User: What chemical problem does this site pose for a nanobody?

Reply: The target is an NDRG family protein from Erysipelotrichaceae, possibly a single domain of it. Its largely helical site mixes carboxylates with aromatic and aliphatic side chains, so a binder must cover greasy patches while compensating any charges it strips of water. All structures and outcomes here are computed, not measured.

User: Here are the sequences, numbered sequentially rather than by an antibody scheme.

Target: MSSNLKNKIKLYFDQNWYDETIPDEVRERYDDEFESIIKEYKWNNVYPVLKDILINDCNDEASIVNWCHHFWDYALIYEYKVPNPEMLVAYLYSKVDIVNNSDAFDILDTIAISVLPINLMETPCYAANADPKIQHRIEDLKSGKIQF

Starting nanobody: QVQLQESGGGLVQAGGSLRLSCAASGRTSGVYTYGWFRKAPGKEREFVAAIRWRSGRTYYADSVKGRFAFSRDNAKNTVYLQMNSLKPEDTAVYYCVASNLRTMKTDLERAYAYWGQGTQVTVSS

Here is the predicted structure of the unmutated complex.
């Protein structure tokens, strides 16, 4: 079950790499395909596999950014529960150089806005990577004091 | 990282027309979808319309189909909502919204990270 699901998700990610030139009709089919995986296997079984892929199989910044685009484009919209969202956000910021990669900044900022308990409509200057709580977690992850 | 400034709201008689504008600034190159939501007194915010930036493909709530037309001006980073045949039920604060998500689920409020401050539209009988 979990290894079959992991292989299916990895194949999906490999076939549907982020590409800004993809027509809207094709993107719509990709959305439907991923939703079908979640419907079949249920979110509580899908998320641990997505987390495993992020931690163990996304070995460079580009693969992490691609994971972010696929994962959050679908999961975030439907309010699927993300356990320990501050740790996920800190993990992503610990692995991605947002200073020199505006696409990475945009998707990480979107994830942070959506999963953290801060209403950015009421906090216009919020920056998740500057939040002291997030920064402390980033430092602890990089030093090995905590694990994601 | 995207700022949205609405304009064009106001008071209009039933059956009349208004054109809302929304000027986008900041990191607009990452925006895939612009939209409009509205909030009437005593009602939840509701989807009105969306436009996919690159294709120009538009989406409308059933309540406004055939009356509202969403368009864009790429050179000005501006989108427009032409509202015709206005009804008192269209009275609301209208919010311009923008999304940096690739999803085609354009009618979901949570898809939009960037919100303007709103412009009031009042349709009198």
């Amino acid at each position: 079950m979990s290894s079959n699901l992991k292989n299916k998700i990895k194949l999906y990610f490999d076939q549907n790499w982020y590409d800004e030139t993809i027509p809207d009709e094709v993107r719509e089919r990709y959305d439907d395909e991923f939703e079908s995986i979640i419907k079949e296997y249920k979110w509580n079984n899908v998320y641990p596999v997505l987390k495993d892929i992020l931690i163990n199989d996304c070995n460079d910044e580009a693969s992490i950014v691609n994971w972010c685009h696929h994962f959050w484009d679908y999961a975030l919209i439907y309010e699927y529960k993300v356990p320990n969202p501050e740790m996920l956000v800190a993990y992503l910021y610990s692995k991605v150089d947002i200073v020199n990669n505006s696409d990475a900044f945009d998707i990480l900022d979107t994830i942070a806005i959506s999963v953290l308990p801060i209403n950015l409509m009421e906090t216009p200057c919020y920056a998740a990577n500057a939040d002291p709580k997030i920064q402390h977690r980033i430092e602890d992850l990089k030093s090995g004091k905590i694990q994601f | 990282q995207v700022q949205l400034q609405e304009s064009g709201g106001g008071l209009v008689q039933a059956g009349g027309s208004l054109r809302l504008s929304c000027a986008a600034s900041g990191r607009t190159s990452g925006v895939y979808t612009y939209g409009w939501f509205r909030k009437a007194p005593g009602k939840e915010r509701e989807f009105v319309a969306a436009i996919r930036w690159r294709s120009g493909r538009t989406y409308y709530a059933d309540s406004v189909k055939g009356r509202f037309a969403f368009s864009r001006d790429n050179a000005k980073n501006t989108v427009y909502l032409q509202m015709n045949s206005l009804k008192p039920e269209d009275t609301a604060v209208y919010y311009c919204v923008a999304s940096n998500l690739r999803t085609m689920k354009t009618d979901l409020e949570r898809a939009y990270a960037y919100w303007g401050q709103g412009t009031q539209v009042t349709v009198s009988s």

The start is our first reference. Does a design with S to N at position 55 (CDR2) and R to W at 110 (CDR3) outperform it?

Reply: The reference has no reliable docked position, so none of its residues has assignable contacts. The variant is predicted to underperform and is dropped. It also lacks a dependable pose, leaving the cause open.

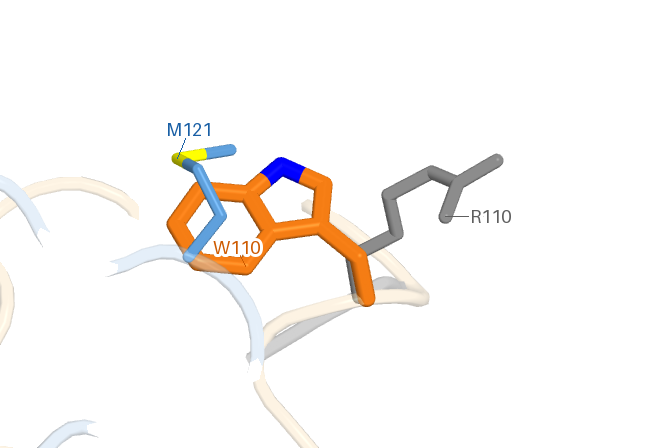
R to W at 110 near target M121, with the old binder overlaid on the new pose, the old side chain gray, the new orange and target residues blue. The close-ups each come from a single predicted structure, whose polar contacts are dashed; the description keeps to bonds found in a majority of the models.

User: True or false: T to D at 103 with R to K at 110, both in CDR3, would cost binding.

Reply: Neither old residue has a known partner. True, binding is predicted to fall, so the reference stays. No pose emerges. An added carboxylate may suit this acidic target poorly, but the substitutions are not separated.

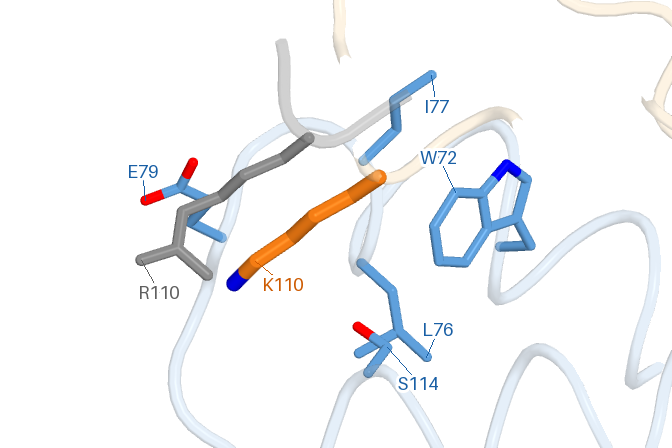
R to K at 110, with target W72, L76, I77, E79 and S114.

User: Any binding benefit from R to M at 27 in CDR1 and N to H at 100 in CDR3?

Reply: The original contacts are unknown. No predicted benefit, no harm, and neither is kept. Removing a charge and adding an imidazole leaves the docking unresolved.

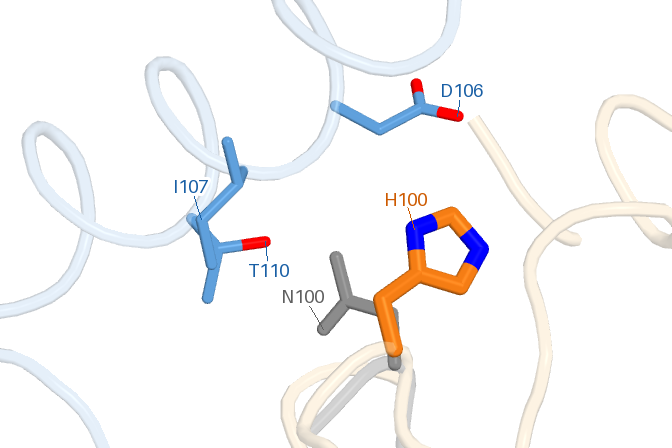
N to H at 100, with target D106, I107 and T110.

User: Briefly: G to P at 30 in CDR1, L to W at 101 in CDR3, and binding?

Reply: Neither starting residue can be placed against the target. Essentially no predicted effect, so the reference stands. Proline restricts the backbone and tryptophan adds bulk, yet no clear interface appears.

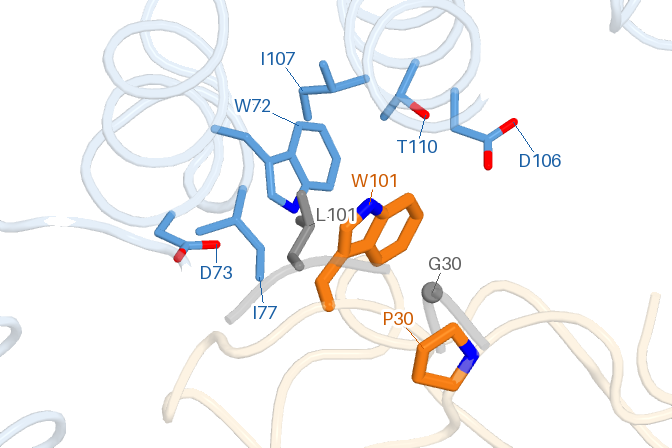
L to W at 101 and G to P at 30, with target W72, D73, I77, D106, I107 and T110.

User: After R to F at 27 in CDR1 and A to W at 111 in CDR3, how well does it bind?

Reply: What the old pair touches is undefined. It is expected to bind less well, and is discarded. With the pose still uncertain, lost charge and added aromatic bulk are both possible causes.

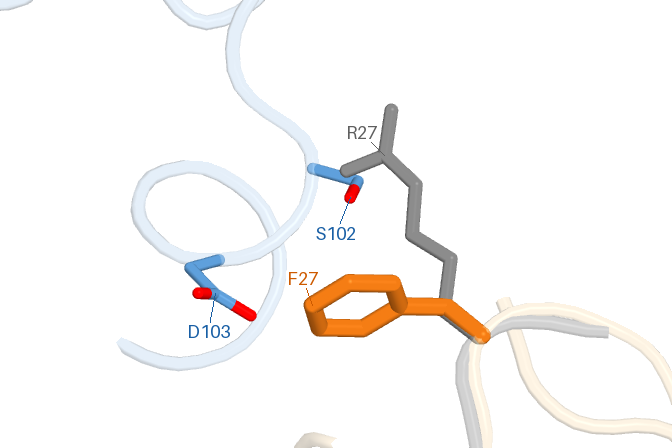
R to F at 27 near target S102 and D103, with the old binder overlaid on the new pose.

User: Is R to K at 102 in CDR3 harmful or helpful?

Reply: The arginine has no established partner. The substitution is predicted to be roughly neutral and is not adopted. Lysine preserves the charge, which may be why little changes, and the docking stays uncertain.

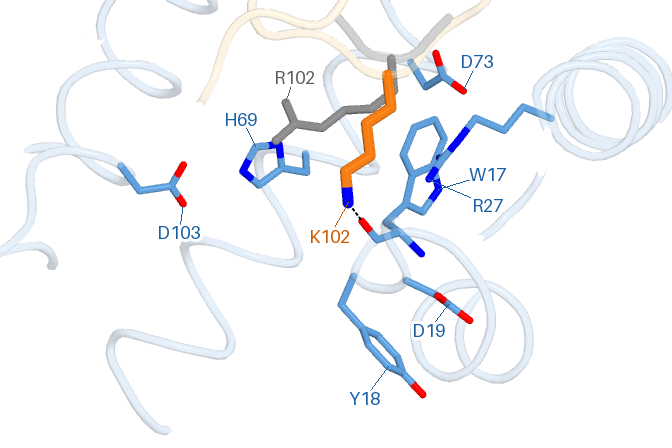
R to K at 102, with target residues including Y18, D19, H69 and D73.

User: Does Y to N at 32 in CDR1 with R to Y at 54 in CDR2 outperform the reference?

Reply: Again there are no trustworthy starting contacts. No, they are predicted to perform alike, so we keep the reference. Removing a ring from one loop and adding one to another settles no pose.

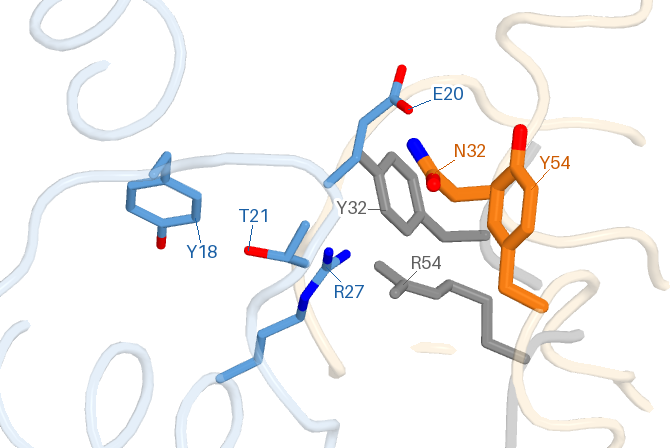
Y to N at 32 and R to Y at 54, with target Y18, E20, T21 and R27.

User: True or false: S to N at 55 alone would cost binding.

Reply: This CDR2 serine has no defined contact. False; predicted binding is retained, still without a reliable pose, and serine stays. That points to the tryptophan at 110 as the likelier liability in the first design.

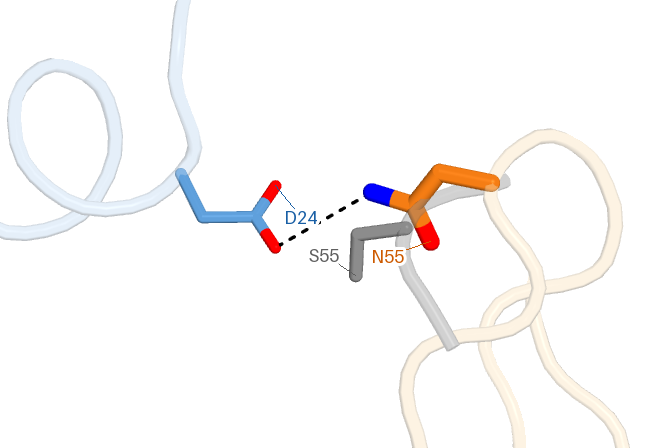
S to N at 55, with target D24.

User: Any benefit from K to L at 105 in CDR3?

Reply: The lysine's partners are unresolved. None; it is a predicted liability and is rejected. Leucine yields no dependable contacts, but this lone substitution suggests that the positive charge matters.

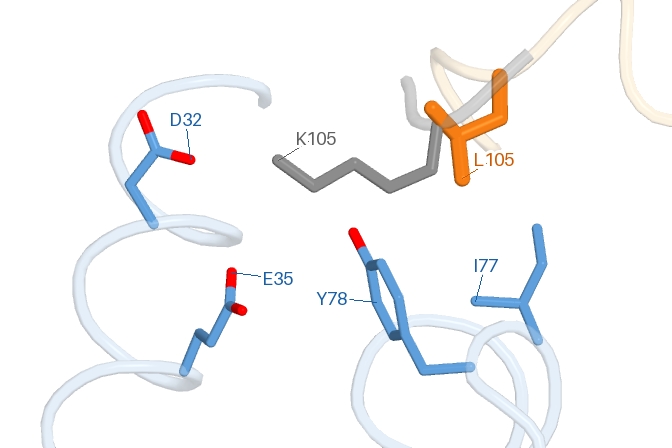
K to L at 105, with target D32, E35, I77 and Y78.

User: Briefly: Y to L at 114 in CDR3, and binding?

Reply: The tyrosine has no assignable contact. No appreciable effect is predicted, and it is left in place. Without a settled complex, this says little about the ring's role.

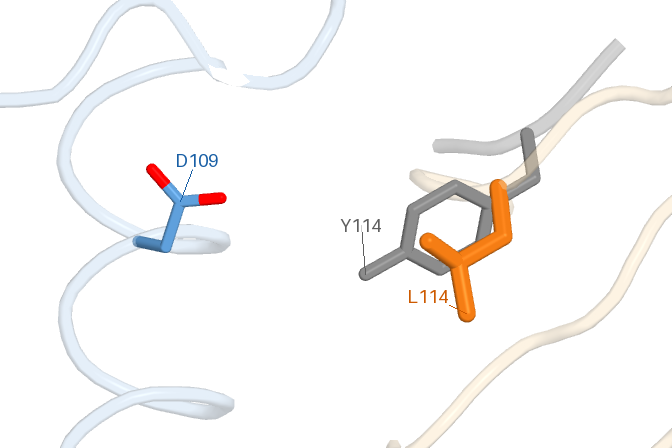
Y to L at 114, with target D109.

User: After N to R at 100 and L to K at 108, both in CDR3, how well does it bind?

Reply: Neither old side chain has a known partner. Better than before, by prediction, and this becomes the reference. A defined pose appears: binder R100 forms a salt bridge with target D106, and binder K108 rests against target I77 and Y78. Added positive charge plausibly complements the acidic surface, while lysine's methylenes still offer hydrophobic contact. Neither substitution can take sole credit.

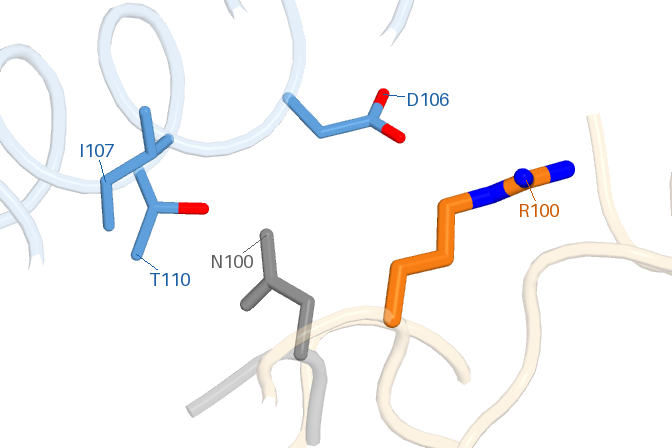
N to R at 100, with target D106, I107 and T110.

User: Are R to K at 102 and K to D at 105 together harmful or helpful?

Reply: In the new reference, binder R102 lies against target Y18 and hydrogen-bonds to its backbone. Binder K105 forms salt bridges with target D31 and E35 and touches I77 and Y78.

The pair is predicted to be very harmful and is dropped. The defined pose disappears. Charge reversal at 105 is the main suspect, since aspartate would face carboxylates, and leucine there also fared worse. Lysine at 102 was neutral earlier, but in a binder with no settled pose, so it may contribute.

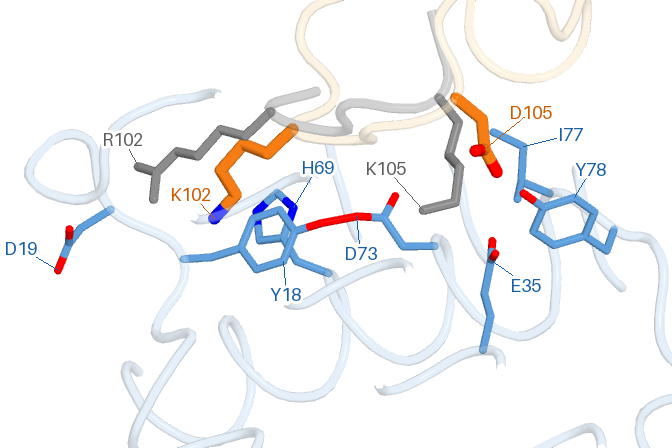
R to K at 102 and K to D at 105, overlaid on the earlier design's pose, with target residues including Y18, E35, D73, I77 and Y78.

User: Does A to R at 113 in CDR3 outperform the reference?

Reply: The alanine makes no lasting contact. Yes, the variant is predicted to outperform, and it becomes the reference. Binder R113 forms a salt bridge with target D109 and leans on I113, so its length and charge probably reach partners that alanine cannot. Elsewhere, binder R102 picks up packing against target E20 as binder R54 loses it, and binder S55 gives up a hydrogen bond to target D24.

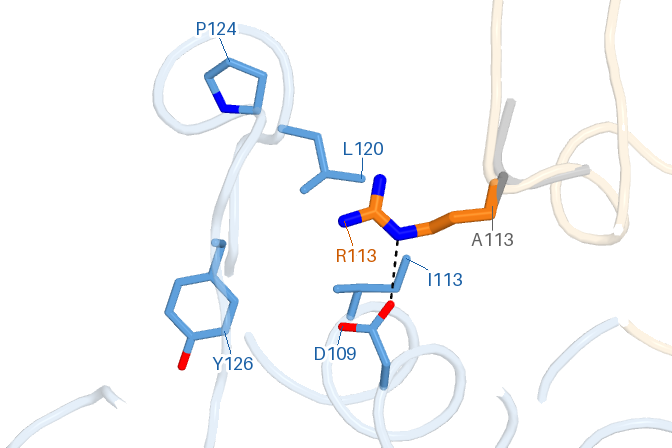
A to R at 113, with target D109, I113, L120, P124 and Y126.

User: True or false: R to S at 52 in CDR2 with R to K at 110 in CDR3 would cost binding.

Reply: Binder R52 has a salt bridge to target D24. Binder R110 contacts target I77 and E79, pairs with the E79 carboxylate, and hydrogen-bonds to the backbones of L76 and S114.

False; predicted binding rises greatly, and both substitutions enter the reference. Binder S52 has no persistent contact, and K110 keeps only the packing against I77 and E79. Meanwhile, binder T103 gains contact with target I77, binder K105 trades its salt bridge with target E35 for one with D73, and binder R102 leaves target Y18 and E20.

The local losses do not explain the gain; perhaps smaller side chains let CDR3 seat better. Lysine at 110 also appeared in a poorer design, with aspartate at 103, so it cannot be credited alone.

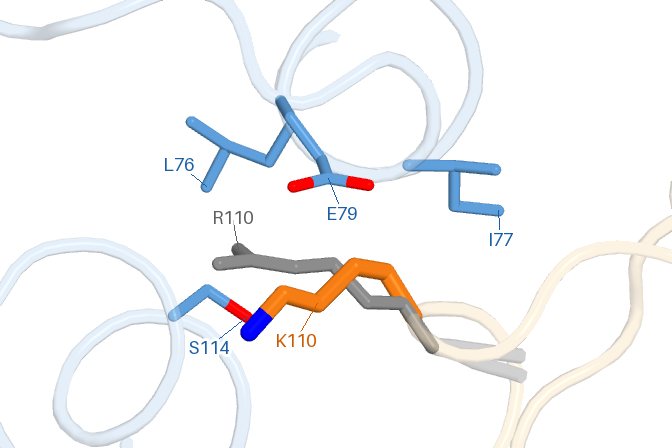
R to K at 110, with target L76, I77, E79 and S114.

User: Any benefit from S to T at 99 and R to N at 113, both in CDR3?

Reply: Binder S99 just grazes target W72, while R113 engages target D109 and I113. None; the pair is a predicted liability, and the reference holds. Binder T99 makes no consistent contact, N113 touches and hydrogen-bonds to target T110, and binder M104 loses contact with target R27. A short neutral amide probably cannot replace the salt bridge, which fits arginine's advantage over alanine, though threonine may share the blame.

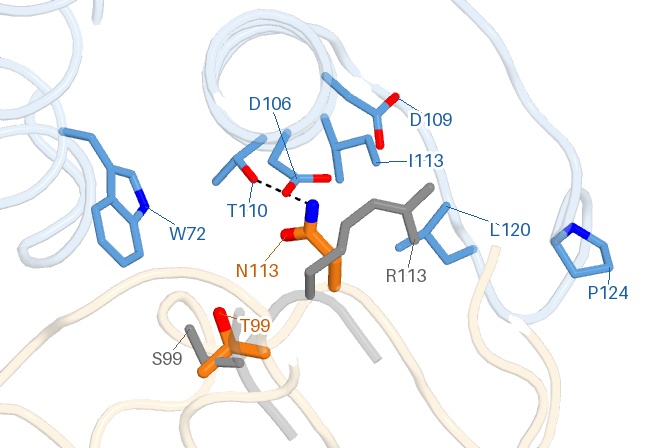
R to N at 113 and S to T at 99, with target residues including W72, D109, T110 and I113.

User: Briefly: Y to D at 112 in CDR3, and binding?

Reply: The tyrosine has no regular contact with the target. The substitution severely impairs predicted binding and is rejected. The pose is lost, which direct contacts do not explain. The ring may support the loop's shape, or the target may repel the new carboxylate.

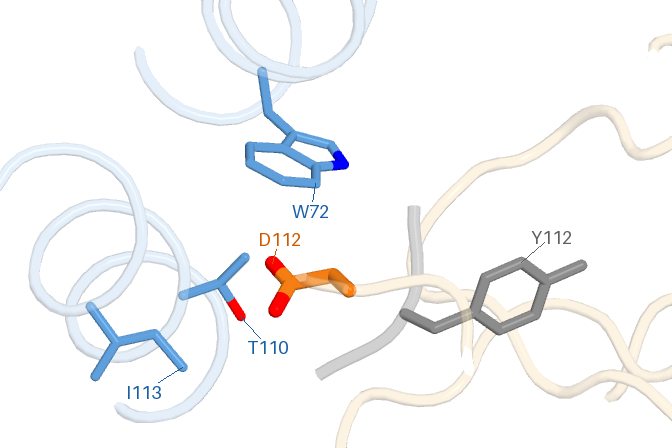
Y to D at 112, with target W72, T110 and I113.

User: Which design is best overall?

Reply: The current reference, with S52, R100, K108, K110 and R113. It is predicted to bind far better than the start, through a confidently modelled interface.

Final sequence: QVQLQESGGGLVQAGGSLRLSCAASGRTSGVYTYGWFRKAPGKEREFVAAISWRSGRTYYADSVKGRFAFSRDNAKNTVYLQMNSLKPEDTAVYYCVASRLRTMKTDKEKAYRYWGQGTQVTVSS

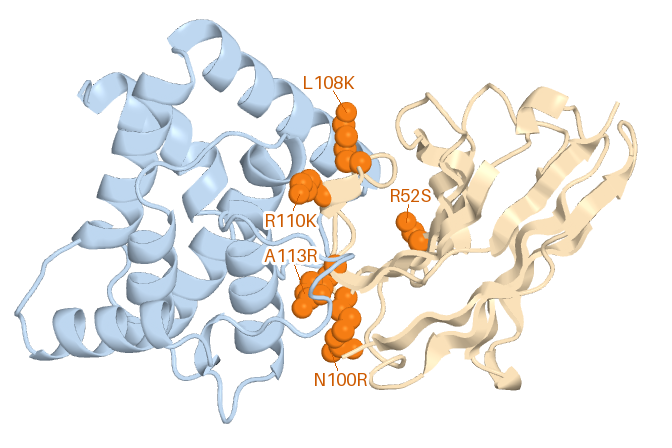
The final complex, with the target pale blue, the binder pale orange and side chains that differ from the start as orange spheres.

User: What does this target want from a binder?

Reply: The predictions favor a CDR3 with long, positively charged side chains facing the target's carboxylates. Binder R100 pairs with target D106, R102 with D24, K105 with D31 and D73, and R113 with D109. Outside CDR3, binder R27 reaches target D106 and R54 reaches E20.

They also favor nonpolar contact among those charges. Binder L101 covers target W72, I107 and T110, and M104 lies along target D24, R27 and E28. The small polar T103 fits against target W72 and I77 and hydrogen-bonds to D73. The binder's lysines at 105, 108 and 110 all touch target I77, and framework Y95 meets target M121.

The predictions argue against acidic substitutions in CDR3, removing the charge at 105, replacing Y112 with aspartate, and probably tryptophan at 110. More arginine is not automatically better, since the design with serine at 52 and lysine at 110 is favored. Charge appears to help where its side chain also fits.